The target is a DUF3489 domain-containing protein from Alphaproteobacteria, and the sequence used here may be a single domain of it.

Target sequence: MSDADDRIEIESITSPNHVQRVNRAKYMAMREALLPVLPKTAPGVTVAEAKAALLDHLSPDLFPGGAKAGWWLKAVQLDLEAKGVIARGSAKPVRLYRCA

Its site consists mostly of two helical stretches and neighbouring loops, with small nonpolar residues lying among acidic ones. The binder is an antibody Fv, numbered sequentially along each of its heavy and light chains.

Starting design: VH: QVQLTESGPGLVAPSQSLSITCTVSGFSLTDYFVHWVRQPPGKGLEWLVVIKYNGNTYYNSALKSRLSISKDNSKSQVFLKMNSLQTDDTAMYYCARLFPDVYWGQGTTLTVSS VL: DIELTQSPATLSVTPGDSVSLSCRASQSNILNFHWYQQKSHESPRLLIKYVSQLESGIPSRFSGSGSGTDFTLSINSVETEDFGMYFCQQSRKGRLTFGGGTKLEIK

Every structure and every effect on binding described here comes from computational prediction, not from measurement. Each variant is compared with the template, the best design up to that point.

What happens with Q to E at light position 53? This CDR-L2 glutamine rests against target P39, and glutamate has nearly the same shape but carries a negative charge.

Result: Predicted affinity is far lower, and the variant has no reliable bound structure. The charge may be unwelcome near an acidic site, or the amide's ability to donate hydrogen bonds may be needed.

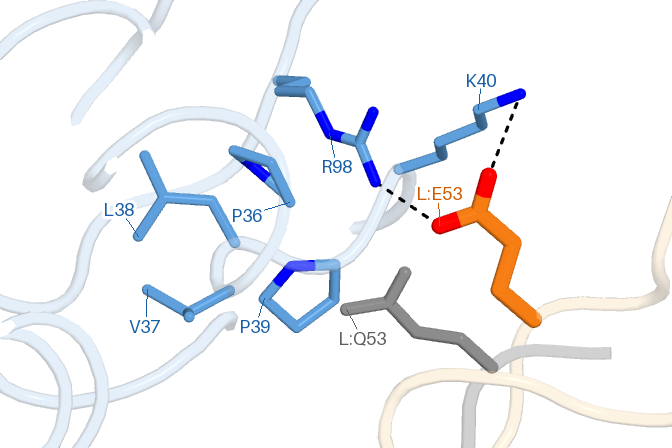
Q to E at light position 53 near target P36, L38, P39 and R98, with the old side chain gray, the new one orange and the target's residues blue. Each close-up shows one of several predicted models, with close polar atoms joined by dashes; only those that persist from model to model count as bonds in the text.

How does Y to P at light position 50 fare? The tyrosine, also in CDR-L2, lies against target P36 and V37.

Result: The variant ranks far worse and cannot be placed on the target with confidence. Proline probably leaves this nonpolar patch uncovered, and its constrained backbone may also distort the loop.

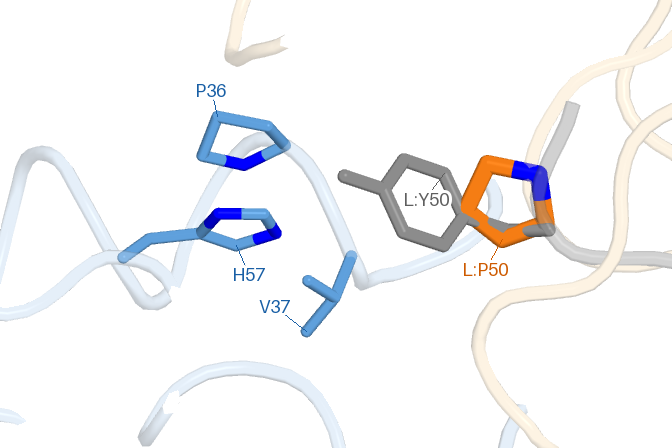
Y to P at light position 50, laid onto the template's pose beside target P36, V37 and H57.

And Y to K at light position 50? Here a long, flexible, positively charged side chain replaces the ring that covers target P36 and V37.

Result: This substitution is expected to reduce affinity sharply, and no dependable pose emerges. Length alone seems a poor replacement for a broad ring, and a charge would be costly to bury against proline and valine.

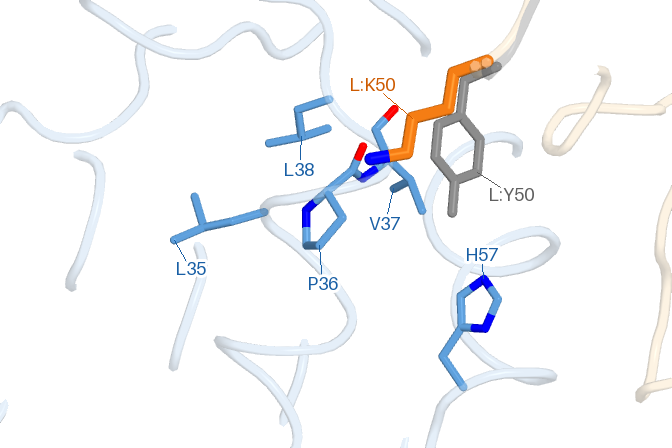
Y to K at light position 50, overlaid on the template's pose with target P36, V37 and H57.

What does L to Q at light position 31 do? The leucine, in CDR-L1, nestles among target V45, E49 and A53.

Result: Predicted affinity is much lower, and the binding arrangement becomes uncertain. Glutamine is comparable in size, so polarity is the likely trouble: the target's valine and alanine side chains offer an amide no hydrogen bonds in exchange for the water it sheds.

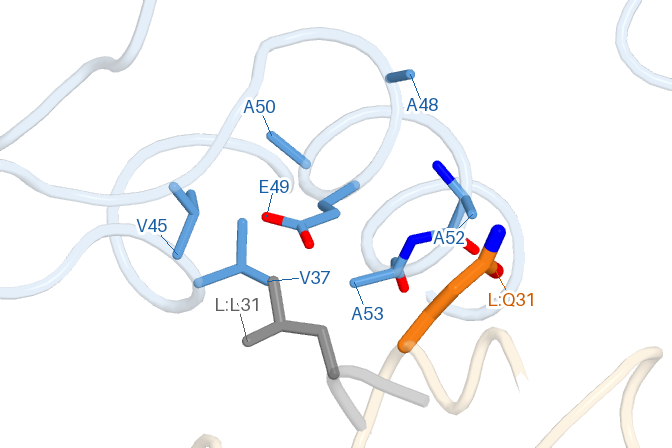
L to Q at light position 31, placed on the template's pose among target V37, V45, E49 and A53.

What follows from F to N at heavy position 99? This CDR-H3 phenylalanine touches target P36 and H57, one from each helical stretch.

Result: The design ranks far worse, with no trustworthy model of the complex. A small polar side chain probably cannot span the two stretches as the ring does. The starting design is still the template.

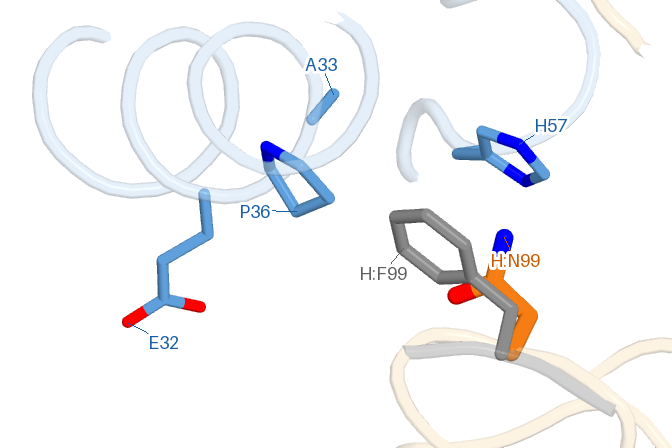
F to N at heavy position 99, laid onto the template's pose near target E32, A33, P36 and H57.

What about S to L at light position 91? The serine, in CDR-L3, only grazes target D56.

Result: The variant ranks better and becomes the template. Leucine sits against target D56, and light N32 gains a hydrogen bond to target H57. The larger side chain plausibly fills spare room and helps its neighbours settle against the target.

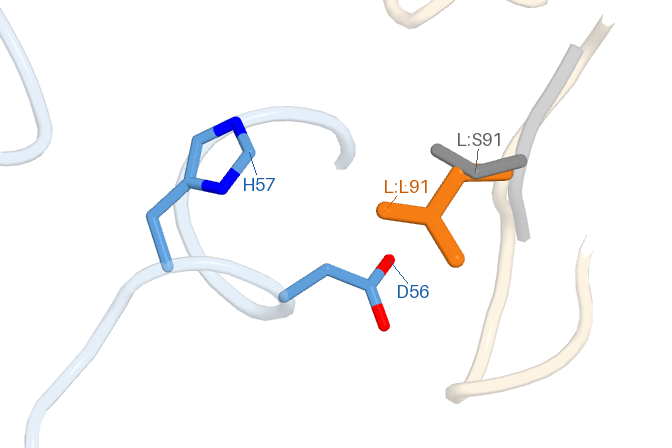
S to L at light position 91, with target D56 and H57.

How does the design respond to G to S at light position 94? This CDR-L3 glycine forms a hydrogen bond from its backbone to target D56.

Result: Predicted affinity is essentially unchanged, and the template keeps glycine. Serine makes the same backbone bond, which probably explains the tolerance. Heavy F33, N54 and F99 pick up contacts with target H57, D61 and A33 respectively, while light Q53 loses a hydrogen bond to the backbone of target L38.

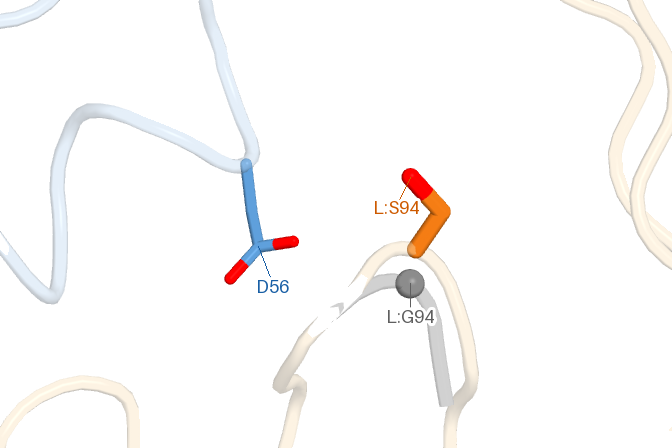
G to S at light position 94, beside target D56.

What comes of Y to S at heavy position 53? The CDR-H2 tyrosine hydrogen-bonds to target S59 and leans on both S59 and P60.

Result: The substitution is expected to enhance affinity and is carried forward with light L91. Serine hardly reaches target P60, while heavy F99 gains contact with target A33. The contacts do not readily explain the gain, though removing a bulky ring at the edge may let the rest of the interface seat more comfortably.

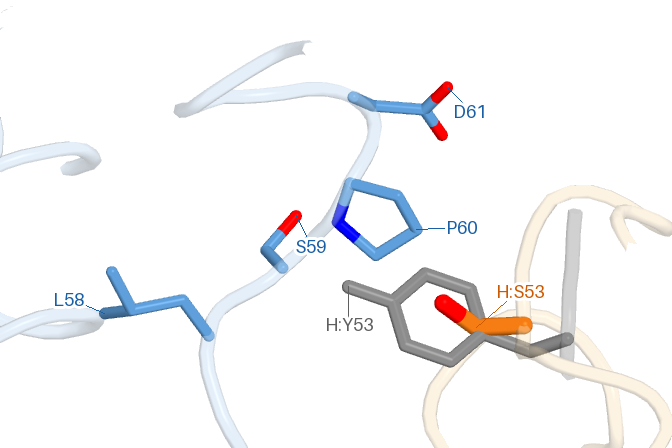
Y to S at heavy position 53, along target L58, S59, P60 and D61.

What does F to N at heavy position 99 do on this template? The ring now meets target A33 as well as P36 and H57.

Result: Once again the variant ranks far worse and lacks a reliable pose. The two adopted substitutions apparently do not relieve the dependence on this ring.

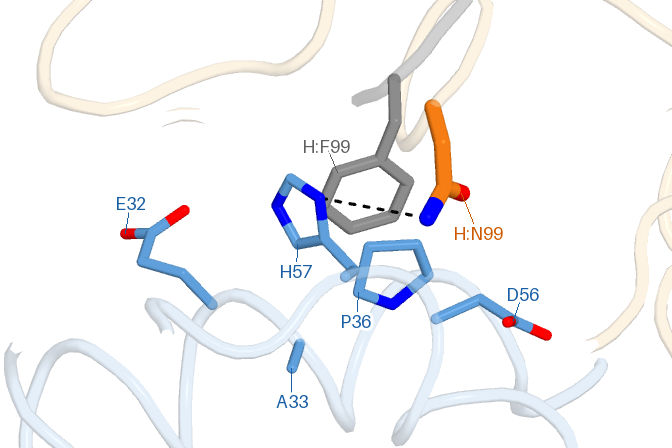
F to N at heavy position 99, with target A33, P36, D56 and H57.

Where does K to Q at heavy position 52 lead? The lysine, in CDR-H2, lies alongside target P60.

Result: Predicted affinity is higher, and heavy Q52 joins the template. Glutamine keeps the contact with target P60, while heavy F99 loses its contact with target A33. No added contact accounts for the improvement. Perhaps a neutral side chain that still reaches the proline is cheaper to shield from water than a charged one.

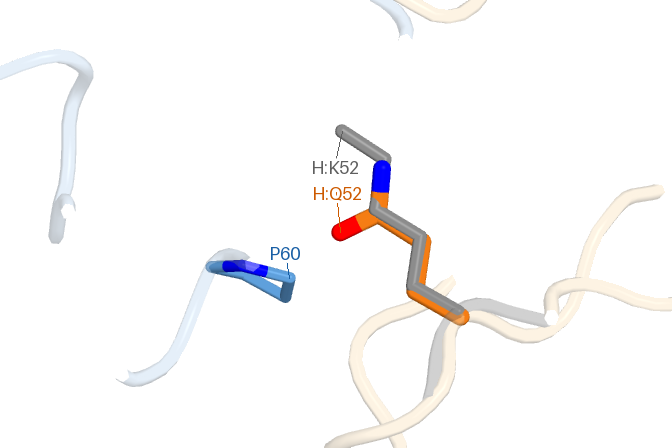
K to Q at heavy position 52, next to target P60.

How about F to V at heavy position 99? Valine keeps the position nonpolar but is smaller than the ring that contacts target P36 and H57.

Result: Predicted affinity falls steeply, and the complex cannot be modelled with confidence. Being hydrophobic seems insufficient here, and the reach and flat face of phenylalanine probably matter too.

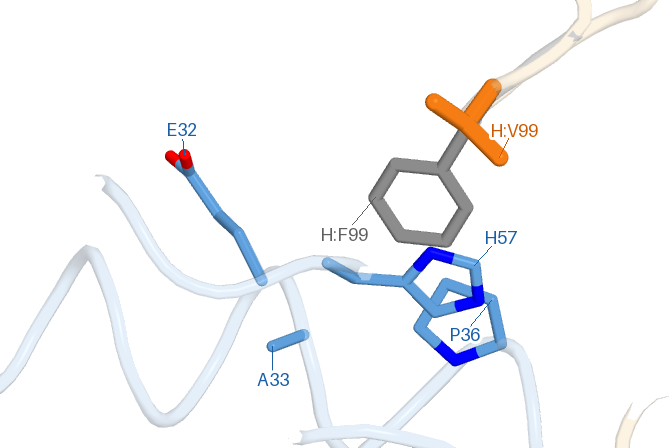
F to V at heavy position 99, overlaid on the template's pose near target E32, A33, P36 and H57.

What is the effect of Y to L at light position 50? In the current template, the tyrosine covers target P36 and V37 and also hydrogen-bonds to target H57.

Result: The variant ranks far worse. Leucine retains only the contact with target V37. Light L31 loses its own contact with that residue, and light Q53 loses its hydrogen bonds to the backbone of target P36 and L38. New contacts from heavy F99 to target A33 and heavy P100 to target P36 do not compensate. The tyrosine appears both to grip the target and to position its light-chain neighbours.

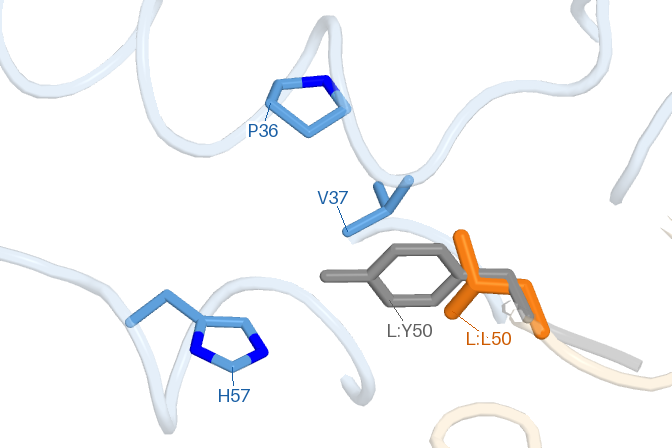
Y to L at light position 50, with target P36, V37 and H57.

How does L to F at light position 91 compare? The leucine rests on target D56, and phenylalanine is larger and more rigid.

Result: This substitution is expected to reduce affinity, so leucine stays. The ring touches target D56 and H57, and light N32 also packs against that histidine, but light Y50 loses its hydrogen bond to it. The extra bulk may disturb a polar interaction worth more than the added packing.

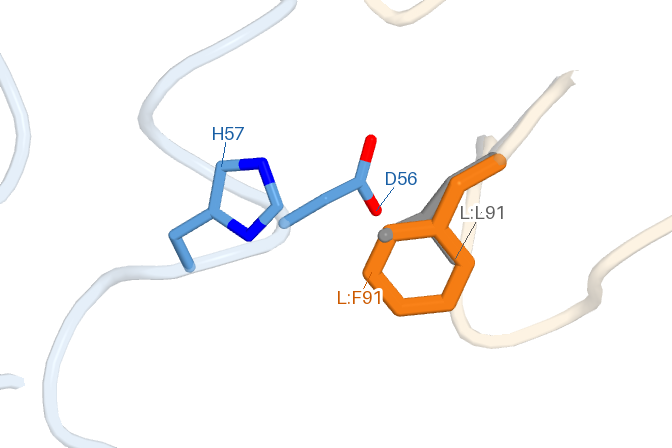
L to F at light position 91, beside target D56 and H57.

What happens with R to K at light position 92? This CDR-L3 arginine only brushes target D56, and lysine preserves its positive charge.

Result: The design ranks worse. Lysine is likewise in marginal contact with target D56, but light L31 loses its packing against target V37, and light N32 against target A53. The effect may be indirect, with arginine helping to hold the light-chain loops in place.

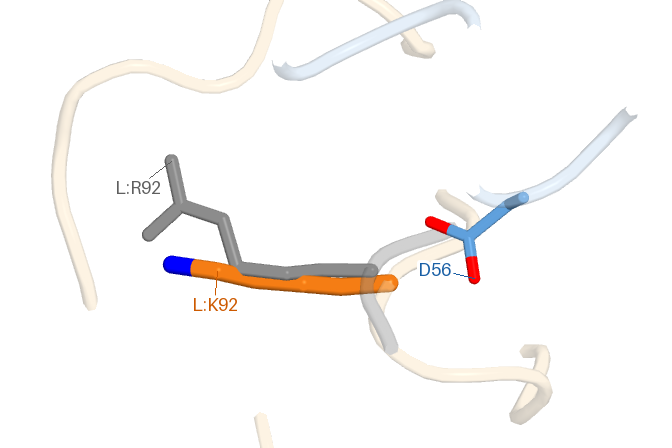
R to K at light position 92, near target D56.

And F to G at heavy position 99? Glycine leaves no side chain where the ring meets target P36 and H57.

Result: Predicted affinity is far lower, with no convincing bound arrangement. The substitution probably opens a gap in the interface and makes CDR-H3 more flexible.

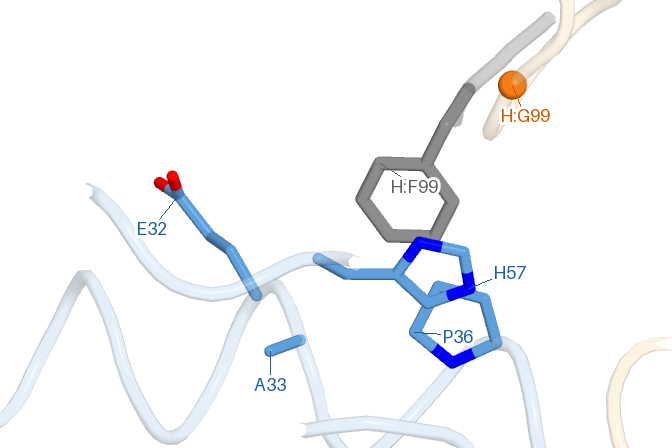
F to G at heavy position 99, placed on the template's pose with target E32, A33, P36 and H57.

What does Q to V at heavy position 52 bring? The glutamine lies against target P60, and valine is shorter, branched and nonpolar.

Result: The variant ranks much worse. Valine scarcely touches target P60, and light L31 loses contact with target V37, although heavy F99 gains contact with target A33. Since lysine and glutamine both reach the proline, length seems to count for more here than hydrophobicity.

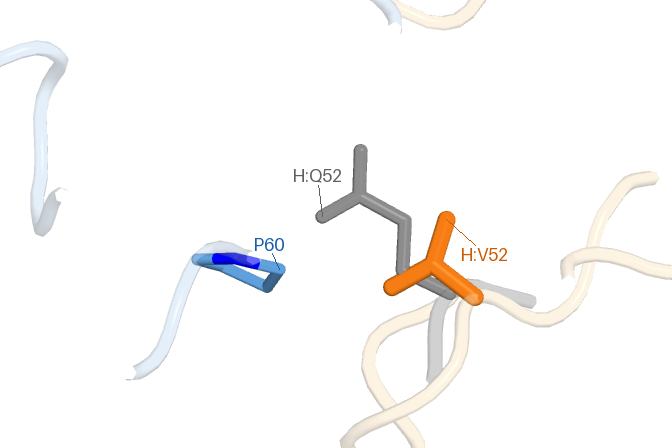
Q to V at heavy position 52, beside target P60.

How does F to H at heavy position 99 turn out? Histidine offers a smaller, more polar aromatic ring in place of the one lying on target P36 and H57.

Result: The substitution is expected to reduce affinity greatly, and the pose is uncertain. Taken with asparagine, valine and glycine, this suggests that the position needs size and nonpolar character together.

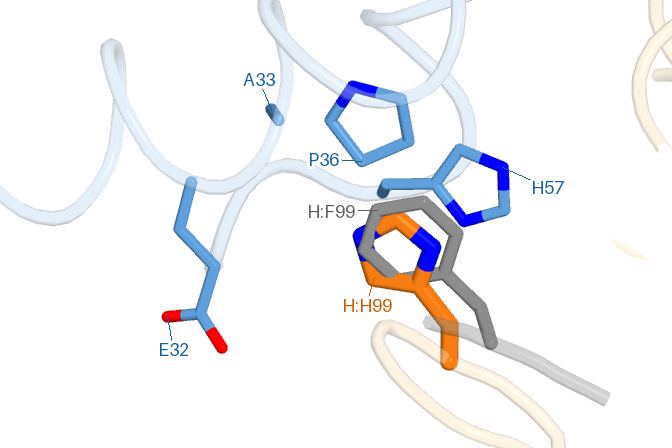
F to H at heavy position 99, with target E32, A33, P36 and H57.

The best design overall carries S to L at light position 91, Y to S at heavy position 53 and K to Q at heavy position 52. It ranks far better than the start, and its interface is predicted with confidence.

Final design: VH: QVQLTESGPGLVAPSQSLSITCTVSGFSLTDYFVHWVRQPPGKGLEWLVVIQSNGNTYYNSALKSRLSISKDNSKSQVFLKMNSLQTDDTAMYYCARLFPDVYWGQGTTLTVSS VL: DIELTQSPATLSVTPGDSVSLSCRASQSNILNFHWYQQKSHESPRLLIKYVSQLESGIPSRFSGSGSGTDFTLSINSVETEDFGMYFCQQLRKGRLTFGGGTKLEIK

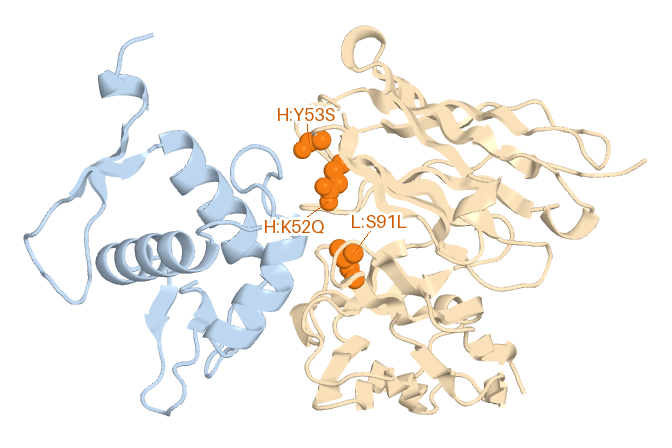
The whole final complex, with the target pale blue, the binder pale orange and the side chains that differ from the start shown as orange spheres.

So what does this target want from a binder? Above all, the predictions favor two aromatic residues around target P36 and H57: phenylalanine at heavy 99, and tyrosine at light 50, which also covers target V37 and hydrogen-bonds to the histidine. Beside them, they favor a nonpolar leucine at light 31, against target V37, V45, E49 and A53, and a neutral glutamine at light 53, which bonds to target R98 and the backbone of target P36 and L38. Light N32 adds hydrogen bonds to target A53 and H57, though no variant tests it.

Around target D56, the preference is for a medium-sized leucine at light 91 over serine or phenylalanine, and for arginine over lysine at light 92. Light K93 and G94 engage this aspartate through their backbones, and serine is tolerated at light 94. Near target P60, the predictions favor a long, uncharged glutamine at heavy 52 and a small serine over tyrosine at heavy 53.

They argue against shrinking either aromatic anchor or making it more polar, and against an amide at light 31, a negative charge at light 53 or a short branched side chain at heavy 52. Extra contacts alone are a poor guide, since added bulk can lower predicted affinity and trimming a side chain at the edge can raise it.